Student: The target is the regulatory protein Spx from Pseudomonadota: MITVFGIRNCDTMKKAFAWLEANGVPYEFCDYRQPGVVAALLPEWNRHAGWQALLNTRGLTWRRLAADERAGIDEERALSLMVAHPTLIRRPVVACGGQLLVGFSPECFASLLDAGSVGQRMPDGEAVQGGHGS

The starting binder is a nanobody: QVQLQESGGGLVQPGGSLRLSCAASGFTFSNYTISWVRQAPGEGREWVSTISWDGSSTYYADSVEGRFTIARDNVKNTLYLLMDSLKSDDTAVYYCARTDVSTAFGLFDYWGQGTQVTVSS

Folding the sequences together gives this model.
């Protein structure tokens, strides 16, 4: 089971969901506009993929930033902007087996099949459980 | 086993200050992004602040920015939340929570027991 992070009701996300369903890849969706989701995950996403791969500079949110906010952007500024404006993050973001995929194309998503995730099952008594605390 | 233990909560007057601590054990603390999350009576959990694994990035909810400071000491395996200018709306149980770096069924995979902060005149 993989988690697909993004914003529902966008053409790219619809293509990603359709591809996963057509290829029998089970998934859950998480809307990363929910408070704290980006802040909690973005440091890890940056460690694996890098802020340049995560930052969407082709959308309205980017174009509406002040010119000085865009100029000379570095890691610290990019991460801060993406936490403040989650729509600046390229979608989907998919974490699976130590891999992080950012954006959708059939070629990129095919690696989910190469990682042996198709039909894969966790052993019953050893399933990873989120929220072990409380 | 992974353990997170909060301390430092208490009763304070509005405008007061507190320092919360979260002692971590049973895992390599410096490899994990950690957050503070709070829960007021009768409310859902509310994200407060996050600090990256190496301390290089910090983020705050709008409601606490400018008043709260998150910090970590990777030698002592301890997370901190320095709270200034406390308001009655800050009354809650405060938890530290570890970011889930695996397949994310949840945003956080381990939580502490919480420490109560009460702000009242």
């Amino acid at each position: 089971m993989i988690t697909v992070f993004g914003i529902r009701n966008c053409d790219t996300m619809k293509k990603a969901f359709a591809w996963l369903e057509a290829n029998g890849v089970p998934y859950e969706f998480c809307d990363y506009r929910q408070p704290g989701v980006v802040a909690a995950l973005l440091p890890e996403w940056n460690r694996h993929a890098g802020w340049q791969a995560l930052l969407n500079t082709r959308g309205l949110t980017w174009r509406r930033l002040a010119a000085d906010e865009r100029a000379g952007i570095d890691e610290e500024r990019a991460l801060s902007l993406m936490v403040a404006h989650p729509t600046l993050i390229r979608r989907p973001v998919v974490a699976c087996g130590g891999q992080l995929l950012v954006g959708f194309s059939p070629e990129c998503f095919a690696s989910l099949l190469d990682a042996g995730s198709v039909g894969q099952r966790m052993p019953d008594g050893e399933a990873v459980q989120g929220g072990h605390g409380s | 086993q992974v353990q997170l233990q909060e301390s430092g909560g208490g009763l304070v007057q509005p405008g007061g200050s507190l320092r919360l601590s979260c002692a971590a054990s049973g895992f390599t603390f410096s490899n994990y992004t950690i957050s503070w999350v709070r829960q007021a009576p009768g409310e859902g959990r509310e994200w407060v602040s996050t600090i990256s694994w190496d301390g290089s990035s910090t983020y705050y909810a709008d409601s606490v920015e400018g008043r709260f400071t998150i910090a970590r000491d990777n030698v002592k395996n301890t997370l901190y939340l320095l709270m200034d200018s406390l308001k009655s709306d800050d009354t809650a149980v405060y938890y530290c929570a570890r970011t889930d770096v695996s397949t994310a069924f949840g945003l956080f995979d381990y939580w502490g027991q919480g420490t109560q902060v009460t702000v009242s005149s």

Where does it sit?

Tutor: Mainly against the target's helical stretch from Val37 to Arg47. CDR2 also reaches target Leu79 and Val83, while CDR3 meets strand residues Thr3 and Glu28. Numbering is sequential along each chain, with no antibody scheme. Every structure and outcome here is computed rather than measured.

Student: Does S57H raise binding over the starting design?

Tutor: It is predicted to, and this candidate becomes the baseline. In CDR2, Ser57 only grazes target Leu79. Histidine rests against that leucine and hydrogen-bonds to target Glu76, and the pose shifts so that binder Trp53 meets target Pro43. A larger, polar ring plausibly suits a spot where hydrophobic and acidic residues adjoin.

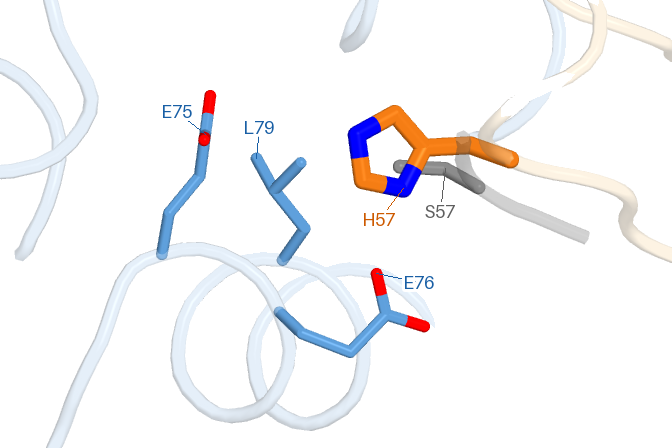
S57H is shown with the old side chain in gray, the new one in orange, and target Glu75, Glu76 and Leu79 in blue. The close-ups each come from a single predicted structure, whose polar contacts are dashed; the discussion ignores those that don't recur across predictions.

Student: Does the W53R candidate lose affinity?

Tutor: Yes, predicted affinity falls, so Trp53 stays. This CDR2 ring lies against target Pro43 and Arg47. Arginine forms a salt bridge with target Glu44 but brings its positive charge near Arg47. The binder also loses hydrogen bonds from Asn31 to target Arg47 and from Thr99 to target Ala40. Repulsion and lost bonds seem to outweigh the bridge.

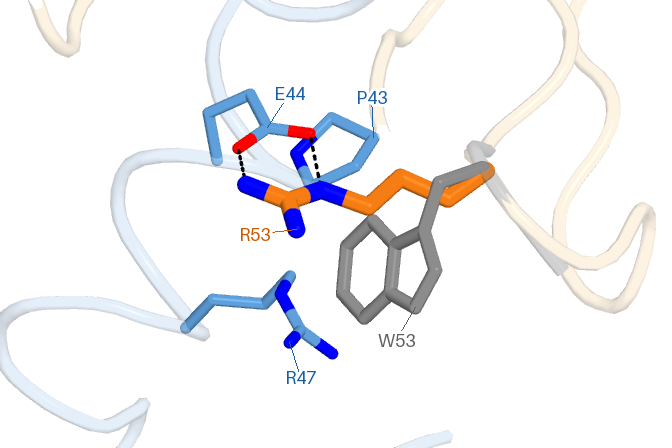
W53R is shown beside target Pro43, Glu44 and Arg47.

Student: Quick question: does D109Q make the binder bind better?

Tutor: No, it is expected to bind worse, and is dropped. Asp109 in CDR3 only brushes the target's tail at Gly130 to His132, and glutamine only brushes target Arg121, which explains little. The cost may be indirect: as the pose moves, binder Phe105 reaches target Glu28, but Thr99 loses its bond to the target's Ala40 backbone.

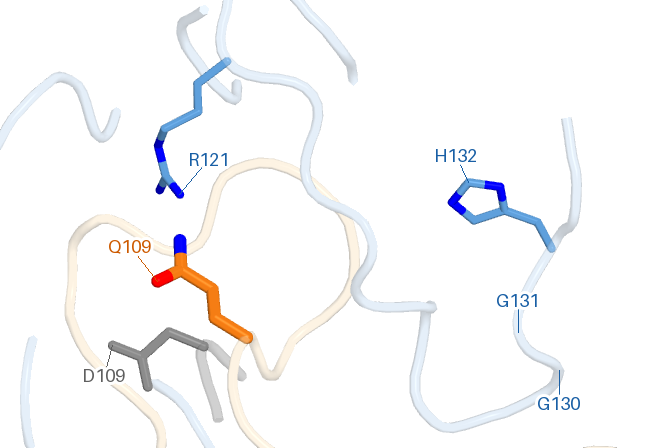
D109Q is shown with target Arg121, Gly130, Gly131 and His132.

Student: What's the binding outcome of A104Y?

Tutor: No meaningful shift is predicted, so the baseline stands. There, Ala104 in CDR3 has no consistent partner, and tyrosine merely skims target Thr3. The added bulk apparently finds little to hold.

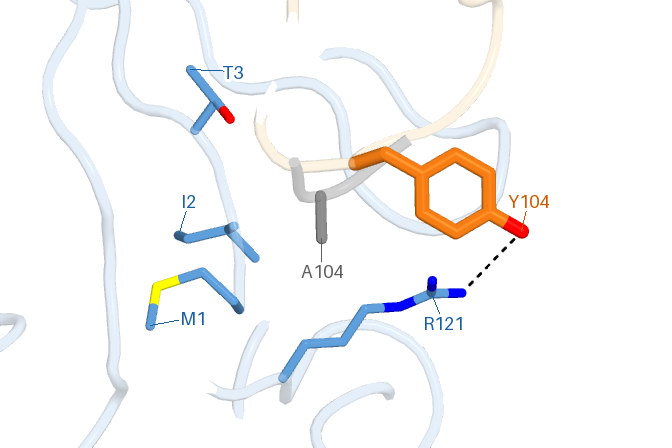
A104Y is shown near target Met1, Ile2, Thr3 and Arg121.

Student: I'm thinking about T99S/L107F. Worth it?

Tutor: Probably not; binding is predicted to fall, and neither is kept. Both CDR3 positions retain their partners: residue 99 bonds to the target's Ala40 backbone, and residue 107 sits against target Val37, Ala40 and Leu41. The contacts don't explain the loss, and neither substitution can be blamed alone.

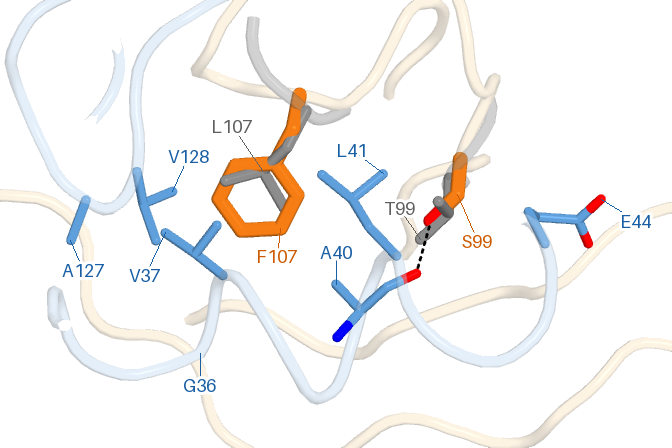
T99S/L107F is shown with target Val37, Ala40, Leu41 and Glu44.

Student: Tell me whether A104G/L107I raises binding.

Tutor: It does in the prediction, and both join the baseline. Unlike the alanine, Gly104 makes a backbone-to-backbone hydrogen bond with target Thr3. Ile107 keeps target Val37 and Leu41 while trading Ala40 for Phe5. In the shifted pose, binder Phe105 meets target Ile2, and the binder's Gly106 backbone also bonds to Thr3. Glycine's flexibility and isoleucine's shape may let CDR3 settle along the strand, though their contributions can't be separated.

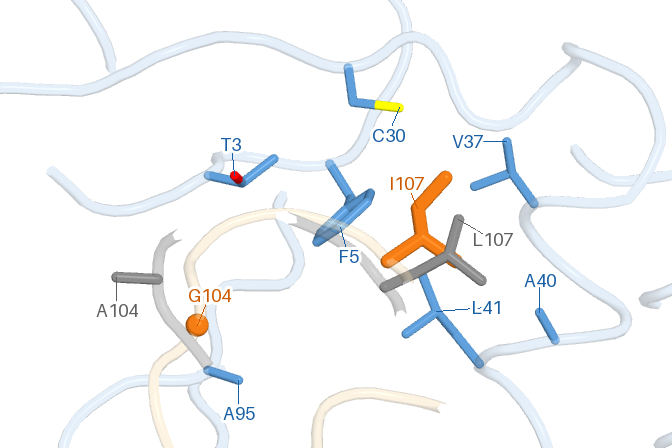
A104G/L107I is shown with target Thr3, Phe5, Val37, Ala40 and Leu41.

Student: Does the F108I candidate lose affinity?

Tutor: Yes, a large loss is predicted, so Phe108 stays. Its ring covers target Ala40, whereas isoleucine only grazes target Gln129. The pose changes, and elsewhere in CDR3, Gly104 loses its bond to target Thr3 while Phe105 leaves target Met1 and Ile2. The ring probably helps position the whole loop.

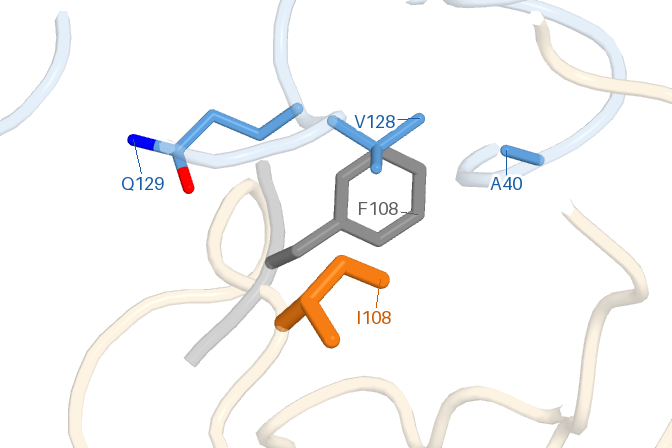
F108I is shown with target Ala40, Val128 and Gln129.

Student: Does Y110F make it bind better?

Tutor: No, computed binding stays about the same, and the baseline keeps Tyr110. At the end of CDR3, tyrosine lightly touches target Val128; phenylalanine, in a shifted pose, lies against target Gly133 and Ser134. That tail is probably flexible, so touching it may be worth little.

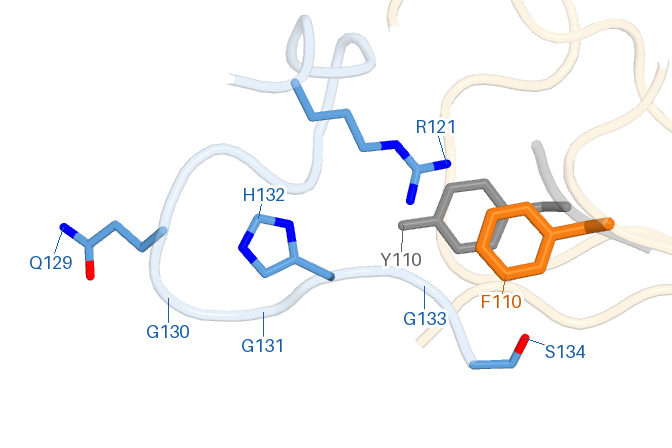
Y110F is shown with target Arg121 and Gln129 through Ser134.

Student: What's the outcome of F105Y?

Tutor: No real change in predicted binding, so it isn't adopted. Phe105 in CDR3 contacts target Met1, Ile2 and Arg121, and tyrosine keeps the first two. Either ring seems to serve those hydrophobic residues, with no evident benefit from the hydroxyl.

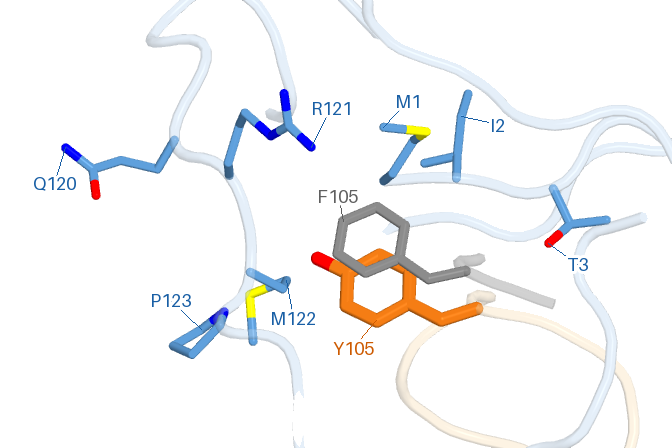
F105Y is shown with target Met1, Ile2, Thr3 and Arg121.

Student: Would S35K be worth making?

Tutor: Probably not; binding is predicted to fall sharply, and Ser35 stays. This CDR1 serine makes only slight contact with target Ala40. The lysine candidate has no reliable modelled placement, so its contacts can't be read. A long, charged side chain may simply not fit there.

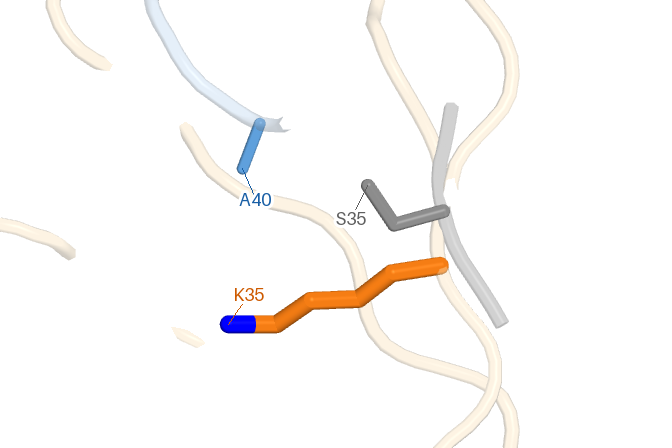
S35K is shown with target Ala40.

Student: Say whether D109E raises binding.

Tutor: It doesn't; it lowers predicted binding greatly and is set aside. Binder Asp109 now just brushes target Arg121, and glutamate finds no lasting partner. The pose shifts, costing binder Thr99 its bond to target Ala40 and binder Phe105 its contacts with target Met1 and Ile2. Glutamate keeps the charge, yet loses ground as glutamine does, so aspartate's shorter length may matter to CDR3's shape.

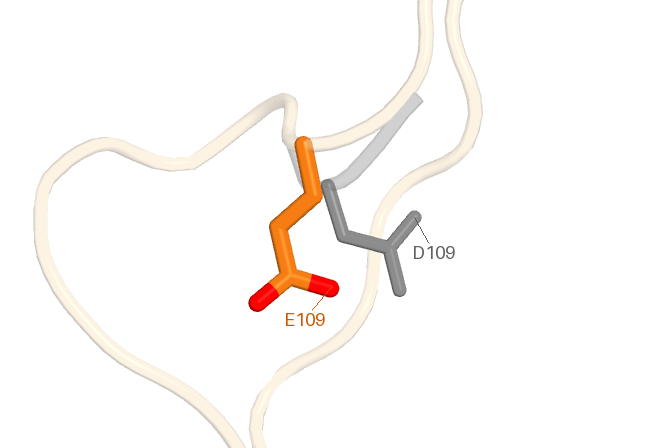
D109E is shown with the old binder laid onto the new pose and no target residue close enough to draw.

Student: On the current baseline, does W53R lose affinity?

Tutor: Yes, a loss is again predicted, and tryptophan remains. Both side chains lie against target Arg47, but arginine puts like charges together even as it bridges to target Glu44. Binder Asn31 loses its bond to Arg47, and CDR3 loses contacts with target Ile2 and Phe5. An uncharged, flat ring seems the better neighbor for Arg47.

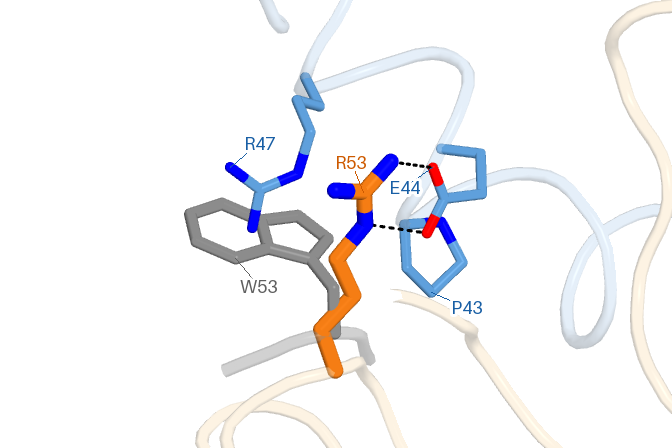
W53R is shown with target Pro43, Glu44 and Arg47.

Student: Does N31W/Y59W make it bind better?

Tutor: No, it is modelled to bind far worse, and neither is kept. Trp31 in CDR1 retains the backbone bond to target Arg47. Trp59 in CDR2 keeps target Ala39 and Val83 and adds Pro43. But the pose moves: although binder Val101 gains target Leu41, CDR3 loses target Ile2 and its bonds to Thr3. The bulk may pull CDR3 off the strand, though either substitution could be responsible.

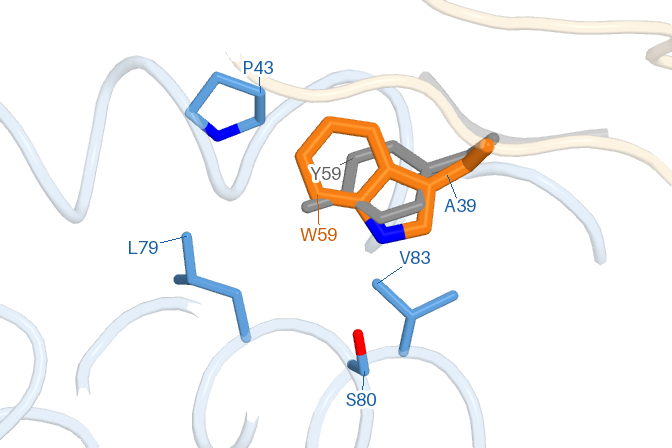
Y59W is shown with target Ala39, Pro43, Leu79 and Val83.

Student: What's the binding outcome of V101I?

Tutor: A predicted improvement, which becomes the baseline. Val101 in CDR3 rests against target Glu44. Isoleucine keeps that contact and reaches target Ala95, while the adjusted pose brings binder Thr33 against target Pro43. The extra carbon plausibly fills a small hydrophobic space between helix and strand.

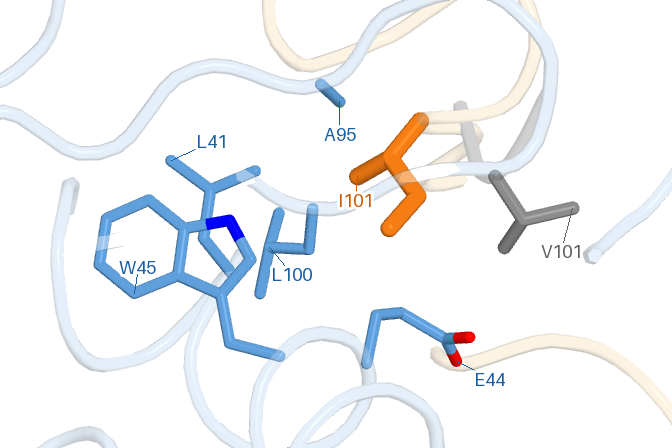
V101I is shown with target Leu41, Glu44, Trp45, Ala95 and Leu100.

Student: I'm considering H57W. Worth it?

Tutor: Not for binding; no change is expected, so His57 stays. Both rings lie against target Leu79, and tryptophan also reaches target Glu75. Once the leucine is covered, a larger ring appears to add little.

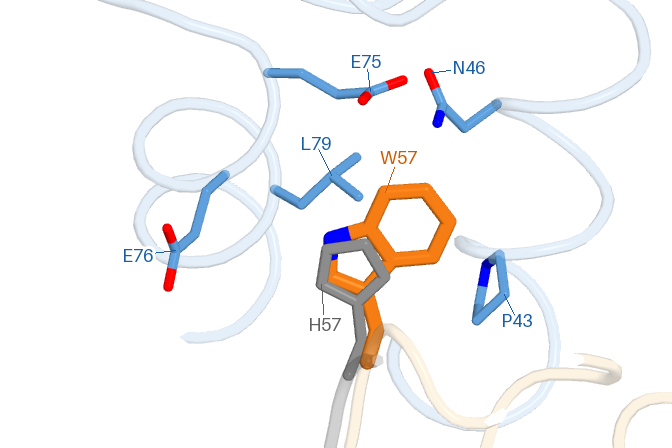
H57W is shown with target Glu75, Glu76 and Leu79.

Student: Does F105L raise binding?

Tutor: It doesn't; predicted binding drops, and Phe105 is retained. Here the ring contacts target Met1, Ile2 and Glu28. Leucine keeps Met1 but exchanges the others for target Gln120 and Arg121, and its backbone bonds to target Thr3. Since tyrosine is tolerated, an aromatic face probably fits these strands better.

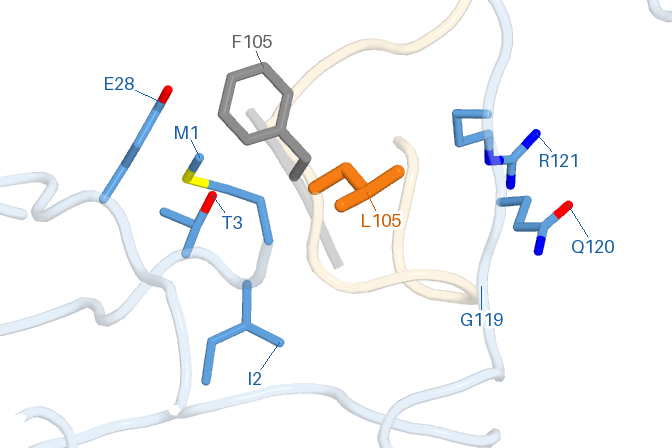
F105L is shown with target Met1, Ile2, Thr3, Glu28, Gln120 and Arg121.

Student: Does the G104A/F105S candidate lose affinity?

Tutor: Yes, computed affinity falls, and the baseline holds. Ala104 touches target Met1 but lacks glycine's bond to Thr3. Ser105 gives up the ring's packing and only skims target Glu28. Binder Thr33 gains a backbone bond to target Glu44, but binder Trp47, Gly106 and Ile107 lose target Pro35, Thr3 and Phe5, respectively. A stiffer loop, the missing ring or both could be the cause.

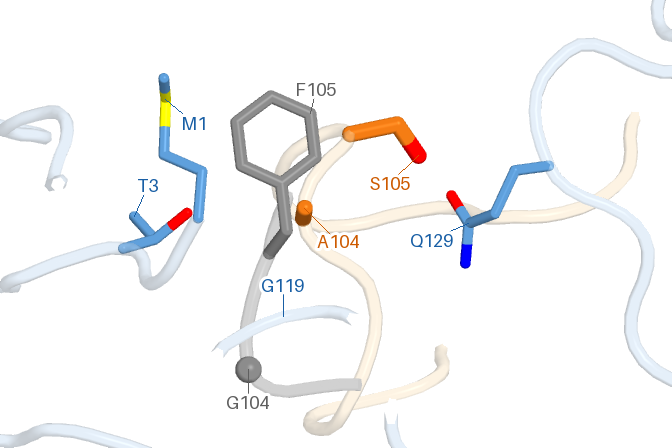
G104A/F105S is shown with the old binder laid onto the new pose, near target Met1, Thr3, Gly119 and Gln129.

Student: Which design comes out best overall?

Tutor: The one carrying S57H/V101I/A104G/L107I. It is predicted to bind far better than the start, with a confidently modelled interface. Its sequence is: QVQLQESGGGLVQPGGSLRLSCAASGFTFSNYTISWVRQAPGEGREWVSTISWDGSHTYYADSVEGRFTIARDNVKNTLYLLMDSLKSDDTAVYYCARTDISTGFGIFDYWGQGTQVTVSS

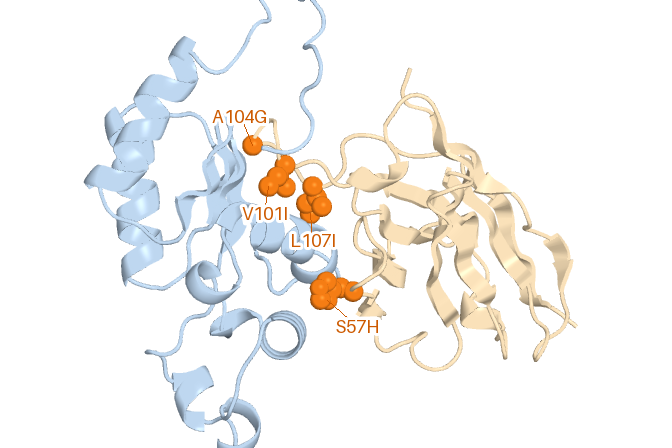
The whole final complex is shown with the target in pale blue, the binder in pale orange and the side chains that differ from the start as orange spheres.

Student: So what does this target want from a binder?

Tutor: The predictions favor a CDR3 that fits closely against both helix and strands. That means Gly104 together with Ile107, so that the backbones of residues 104 and 106 bond to target Thr3 while the isoleucine covers target Phe5, Val37 and Leu41. They also favor isoleucine at 101 reaching target Ala95, an aromatic ring at 105 over target Met1 and Ile2, and Thr99 and Phe108 at target Ala40. Binder Asp109 is preferred despite making little contact.

Outside CDR3, they favor Trp53 against target Arg47 and a ring at 57 on target Leu79. Binder Asn31, Thr33, Trp47, Thr50, Ser52 and Tyr59 complete the modelled surface around the helix.

They disfavor arginine at binder position 53, lysine at 35, longer replacements for Asp109, removing the rings at 105 or 108, and the pairs T99S/L107F and N31W/Y59W. The predicted gains come from modest changes in shape that add contacts while keeping CDR3 seated.